# Recognition of Translation Initiation Factor 5A by a Helical Minibinder

The target is translation initiation factor 5A from the archaeon Pyrococcus horikoshii. Its binding site is built mainly from beta strands and adjoining loops, where nonpolar side chains lie among basic and acidic ones.

Target sequence: MGDKTKVQVSKLKPGRYIIIDDEPCRIVNITVSSPGKHGSAKARIEAVGIFDGKVRSIVKPTSAEVDVPIIDKKTAQVIAITPDTVQIMDMETYETFEVPIDTGVADEIRDQLKEGINVEYWETLGRIKIMRIKGEGE

The 72-residue starting binder: GEEEMEEALEALKKVLVQMGMSMEEMEEVLAKLGMTVEEMLKKYPSDDAEDAEDARYYYYFVVLALKRKAAQ

Predicted structure:
Amino acid sequence: MGDKTKVQVSKLKPGRYIIIDDEPCRIVNITVSSPGKHGSAKARIEAVGIFDGKVRSIVKPTSAEVDVPIIDKKTAQVIAITPDTVQIMDMETYETFEVPIDTGVADEIRDQLKEGINVEYWETLGRIKIMRIKGEGE
Amino acid sequence: GEEEMEEALEALKKVLVQMGMSMEEMEEVLAKLGMTVEEMLKKYPSDDAEDAEDARYYYYFVVLALKRKAAQ
């Protein structure tokens, strides 16, 4: 839940988020060009997909609006690990669910998962990814 | 400033550890793109980060983007 909202391009900054081609991305660079006498300023926005890590860019007038994802960053405890999945329990709601290891865990932390540690996971646009280790009981 | 550059460098170092990368590997990636670590940190400032943890997430995505560009 919590899909997306509209934000004017002129209010975007590196470190904020944007949806490009239906993918939620984190902005890493914005270059604004001066317009000619009759044009509006243009922004070239570079961003990295949260789920796929692909670099995307778009060019929009600074007066335009773009879609921005609503991202929830949550803490869960790892309850169980199987060959294919990780079972986690959200530390706020105590709901449990299974996340596929191959698609739902950041590659860089996959080998560090073990039962009992806390992780941070991101939820946006109905999708979940475990993004980092927070340590045991943290 | 010098303090802000030092803070950004420290955040980058922590991100590289998380990613299993050495600073030397990062410097090689940046050399393929024609920049130094100092130039990278100036080009990708973390001014709008909510806190130190958010700044590290920002740099995680910056490093990922630069690795992809260098691999092309």

The binder meets the site chiefly through its fourth helix and the preceding loop. All structures and binding outcomes here come from computation rather than measurement. Each variant is made from the running best and compared with it.

## E53Y + Y57R

Both replacements lie in helix 4. Binder Glu53 forms a salt bridge with target Arg132 near the like charge of Glu120. Binder Tyr57 hydrogen-bonds to both and rests against target Trp122.

The variant is predicted to bind worse, so the starting design stays. No reliable bound arrangement emerges, leaving no contacts from which to judge either replacement.

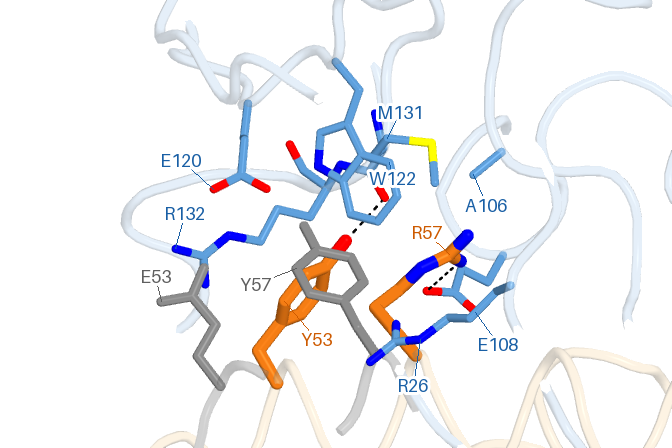
E53Y + Y57R near target Glu120, Trp122 and Arg132, with old side chains gray, new ones orange and target residues blue. Only one of the repeated predictions is pictured each time, with dashes for its possible hydrogen bonds; a bond that most other predictions lack is treated as absent in the text.

## A65Y

Binder Ala65, farther along helix 4, only grazes target Val48 and Val55.

With tyrosine here, the design is predicted to bind far better and becomes the running best. The ring lies against target Val28, Glu46 and Val55, and the residue hydrogen-bonds to Glu46. Covering surface that a methyl group cannot reach probably outweighs the loss of binder Tyr58's hydrogen bond to the target Val28 backbone.

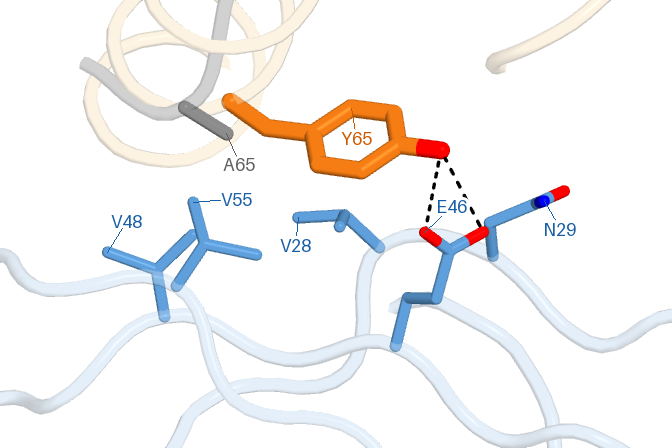
A65Y beside target Val28, Glu46, Val48 and Val55.

## Y58L + Y65M

Two helix 4 rings give way to nonaromatic side chains. Binder Tyr58 touches target Gly15, while Tyr65 covers target Val28, Glu46 and Val55.

Predicted binding is far worse, and both tyrosines are retained. The binder's placement is too uncertain to assign contacts. Broad rings may suit this surface better, but the two effects cannot be separated.

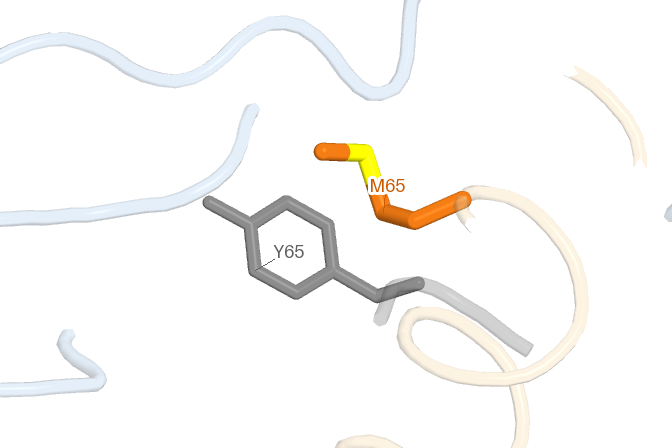
Y65M, with the old binder laid onto the new pose and no target residue close enough to draw.

## Y44V

Binder Tyr44 reaches from the loop before helix 4 to target Val28.

The valine variant is predicted to bind worse and is set aside. Val44 makes no lasting target contact, probably because it is too short. New contacts nearby, including a salt bridge from binder Glu50 to target Lys73, apparently do not compensate.

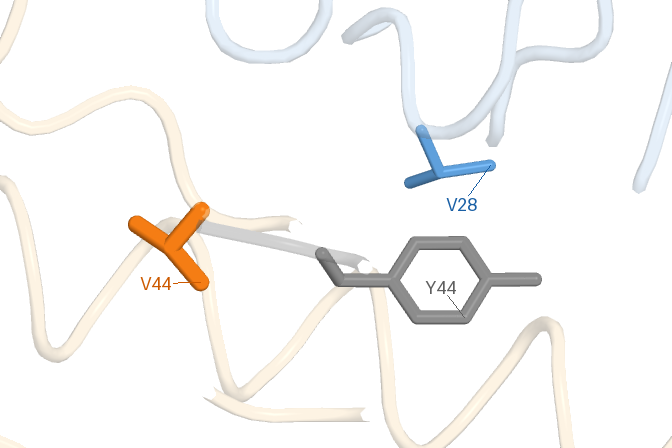
Y44V beside target Val28.

## Y57D + Y65A

Binder Tyr57 hydrogen-bonds to target Glu120 and lies against Trp122, Met131 and Arg132. Binder Tyr65, which returns to alanine, contacts target Val28, Glu46 and Val55.

This pair is predicted to bind better and is carried forward. Asp57 forms salt bridges with target Lys73 and Arg132 and still touches Trp122, while Ala65 makes only glancing contacts. The variant differs from the start by Y57D alone, so its advantage over the start belongs to aspartate. Attraction to two basic residues likely outweighs repulsion from nearby target Glu120.

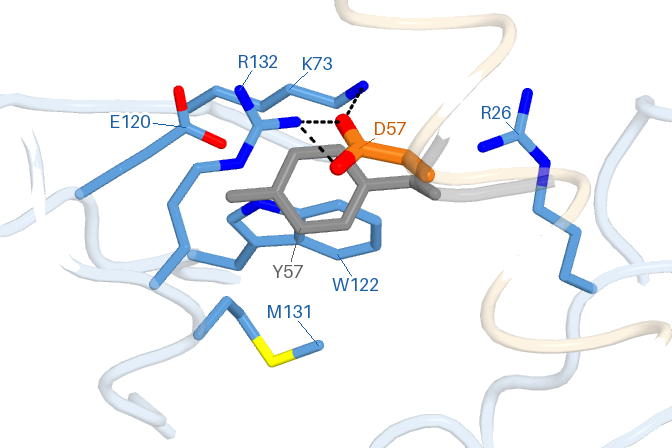
Y57D among target Lys73, Glu120, Trp122 and Arg132.

## Y58F + F61Y

One helix 4 ring loses a hydroxyl and another gains one. Binder Tyr58 covers target Pro14, Gly15 and Val28, and binder Phe61 nestles among target Arg26, Val48, Ile50, Trp122 and Met131.

The result is predicted to bind far worse and is not kept. Phe58 retains its neighbors, whereas Tyr61 loses Trp122 and Met131. This suggests trouble with a polar group at position 61, although the pair does not isolate it.

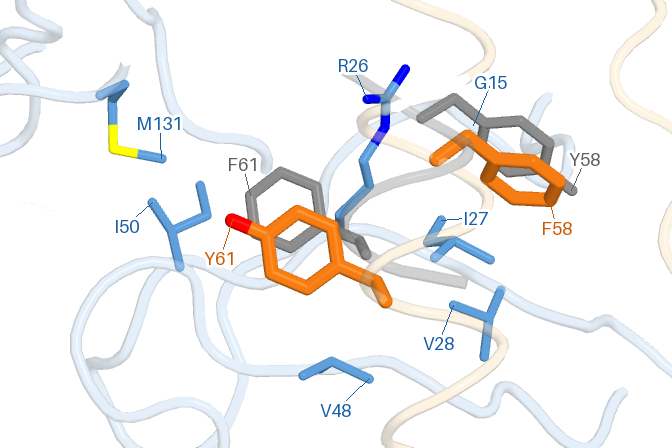
Y58F + F61Y with target Gly15, Arg26, Val28, Val48 and Ile50.

## D54K

This replacement reverses the charge of binder Asp54, which forms salt bridges from helix 4 to target Arg26 and Lys73.

The variant is predicted to bind slightly worse, so aspartate stays. Lys54 merely brushes Arg26, and both bridges disappear. Their loss probably explains the decline, though the contacts do not make clear why it is so small.

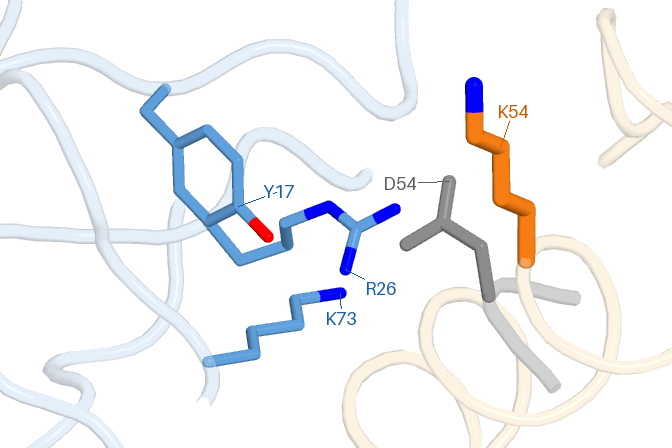
D54K near target Tyr17, Arg26 and Lys73.

## D57R

Another charge reversal replaces binder Asp57, the partner of target Lys73 and Arg132 and a neighbor of Glu120 and Trp122.

Here the design is predicted to bind far worse, and Asp57 remains. Arginine gains a salt bridge with target Glu120 but brings positive charge close to Arg26 and Lys73. This mixed patch seems to behave as basic overall, so satisfying its one acid is a poor trade.

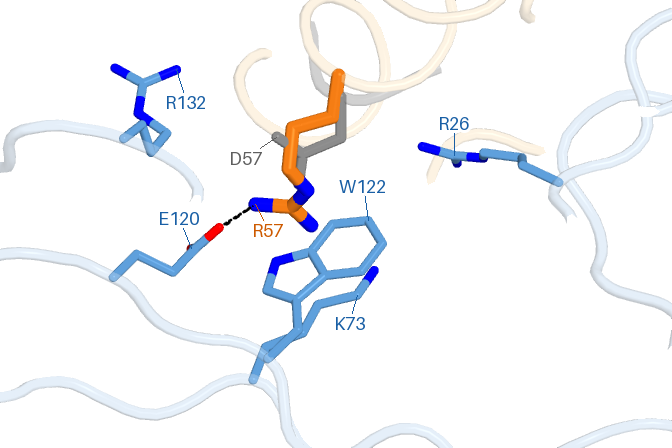
D57R among target Arg26, Lys73, Glu120, Trp122 and Arg132.

## G1S + A11T

Binder Gly1 sits at the amino terminus and Ala11 in helix 1. Neither has a persistent target contact.

Predicted binding is essentially unchanged, and the running best stands. Ser1 and Thr11 also stay out of the interface, which probably explains their lack of effect despite a few contacts lost elsewhere.

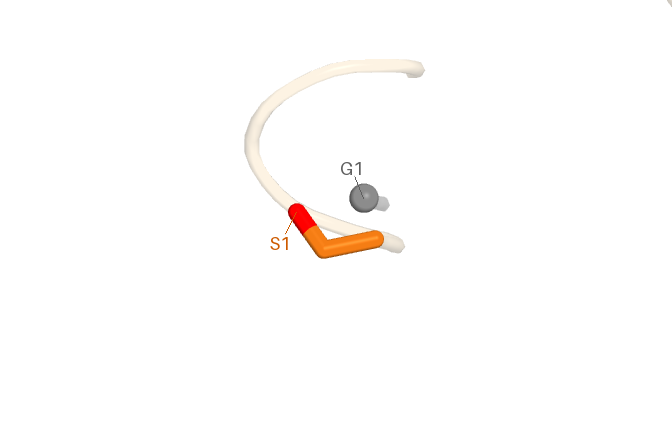
G1S, with no target residue near enough to draw.

## F61Y

A single hydroxyl is added to binder Phe61, whose ring contacts target Arg26, Val48, Ile50, Trp122 and Met131.

The variant is predicted to bind far worse, so phenylalanine is kept. Tyr61 hydrogen-bonds to the target Ile50 backbone but again loses Trp122 and Met131. This replacement alone is therefore enough for a large loss. The new bond probably cannot repay the cost of stripping water from a hydroxyl and disturbing the ring's fit.

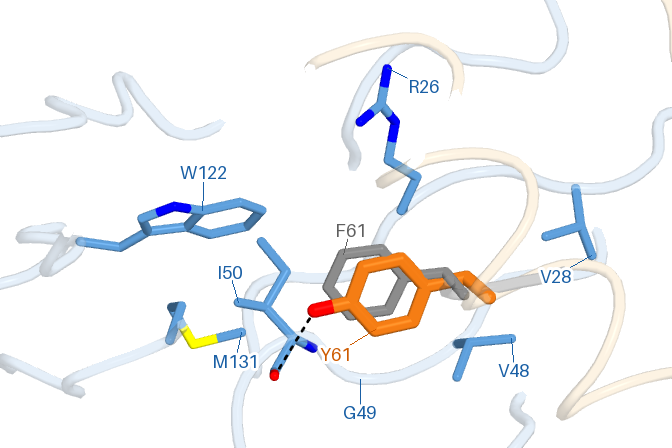
F61Y with target Arg26, Val48, Ile50, Trp122 and Met131.

## V37I

Binder Val37, in helix 3, has no regular partner on the target. Isoleucine enlarges it by one carbon.

The design is predicted to bind about as well as before, and valine stays. Ile37 likewise does not engage the target, and the small contact shifts elsewhere appear to matter little.

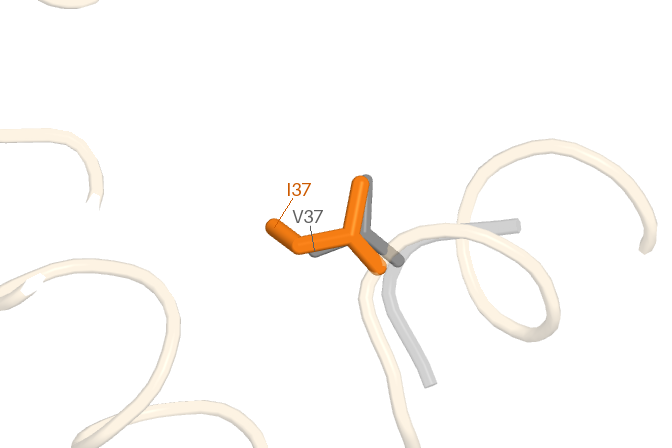
V37I, with no target residue within drawing distance.

## D57Y + F61L

Binder Asp57 pairs with target Lys73 and Arg132. One helical turn away, Phe61 touches target Arg26, Val48, Ile50, Trp122 and Met131.

Together the replacements give far worse predicted binding, and neither is adopted. Tyr57 lies against target Arg26, Trp122 and Met131 without salt bridges, while Leu61 reaches only Arg26 and Val48. Lost charge pairing and reduced nonpolar coverage may both contribute.

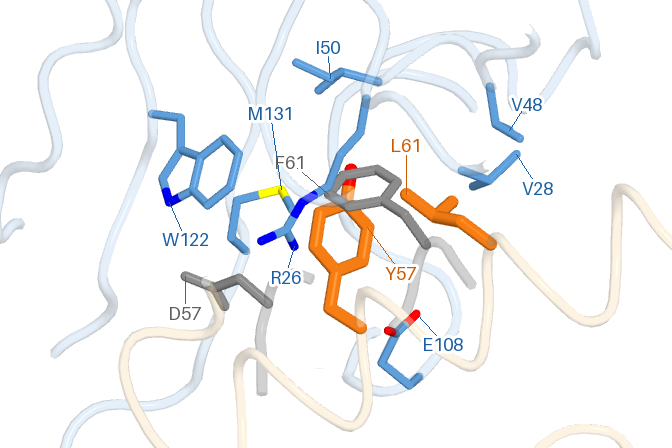
D57Y + F61L near target Arg26, Val48, Ile50, Trp122 and Met131.

## Q18E

Binder Gln18, in helix 1, skims target Glu108, Gln112, Met131 and Arg132. Glutamate has a similar shape but a negative charge.

This variant is predicted to bind worse and is dropped. Glu18 remains at the fringe, while binder Glu53 loses its salt bridge with target Arg132. Repulsion from target Glu108 is plausible, but such faint contacts do not establish a cause.

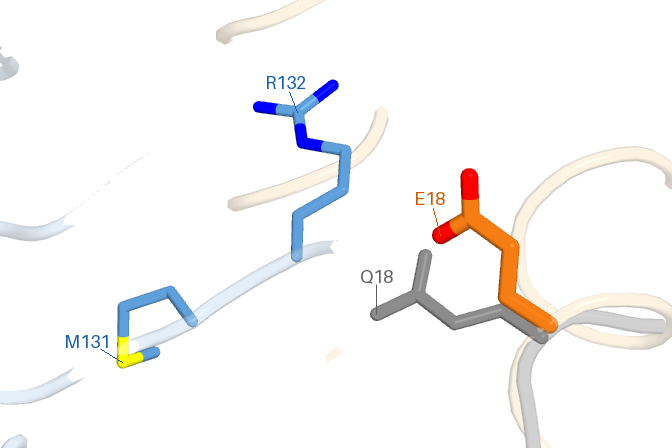
Q18E beside target Met131 and Arg132.

## D48N + D51S

Two acids in the loop before helix 4 become neutral. Binder Asp48 touches target Lys13 and forms a salt bridge with Arg16, whereas binder Asp51 has no stable target contact.

The pair is predicted to bind better and becomes the running best. Asn48 keeps the Lys13 contact, hydrogen-bonds to the target Pro14 backbone and uses its own backbone to bond with Arg16. Ser51 remains unengaged. The new bonds may seat the loop better, although removing charge at position 51 could also help.

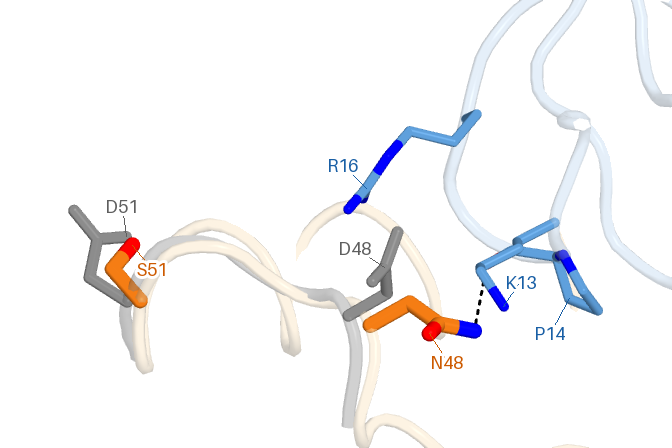
D48N + D51S near target Lys13, Pro14 and Arg16.

## N48D + A65G

Binder Asn48, hydrogen-bonded to target Pro14 and Arg16, returns to aspartate. Binder Ala65, in light contact with target Val28, Val48 and Val55, loses its methyl group.

Predicted binding is slightly worse, leaving the running best in place. Asp48 regains the Arg16 salt bridge but gives up both backbone hydrogen bonds, and Gly65 only grazes Val48 and Val55. Either the lost bonds or glycine's tendency to loosen helices could be responsible.

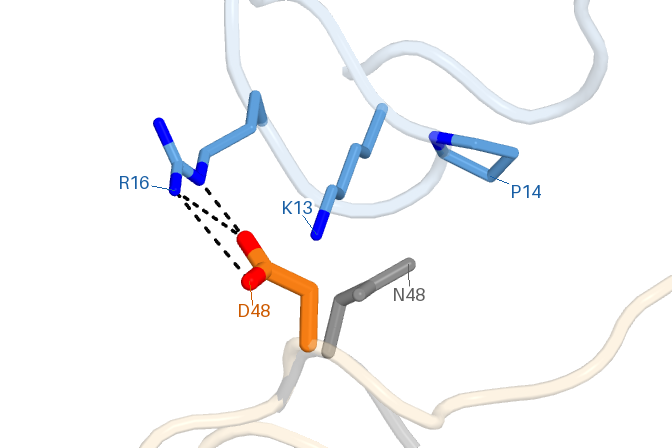
N48D beside target Lys13, Pro14 and Arg16.

## The resulting design

The overall best carries D48N + D51S + Y57D. It is predicted to bind far better than the start, with a confidently modelled interface.

Final sequence: GEEEMEEALEALKKVLVQMGMSMEEMEEVLAKLGMTVEEMLKKYPSDNAESAEDARDYYYFVVLALKRKAAQ

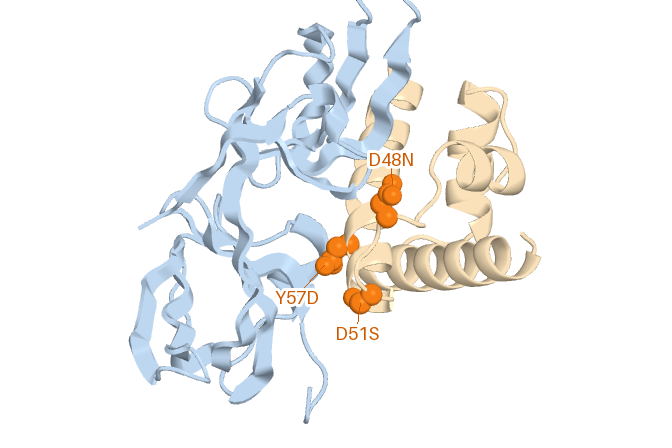
The whole final complex, with the target pale blue, the binder pale orange and side chains that differ from the start as orange spheres.

## What this target wants from a binder

The predictions favor a helix that pairs acidic residues with aromatic ones. Binder Asp57, and more modestly Asp54, suit the basic patch formed by target Arg26, Lys73 and Arg132. Binder Phe61 supplies a nonpolar ring for target Val48, Ile50 and Trp122. Binder Tyr58 covers target Pro14, Gly15 and Val28, though its contribution is never isolated. Tyrosine at binder position 65 greatly improves predicted binding in the starting design but is untested alongside Asp57.

In the binder's loop, the predictions favor tyrosine's reach at position 44 and the neutral pair Asn48 and Ser51. They disfavor positive charge at positions 57 and, mildly, 54, a hydroxyl on the ring at 61, a short side chain at 44 and an acid at 18. Conservative replacements away from the interface offer no predicted gain.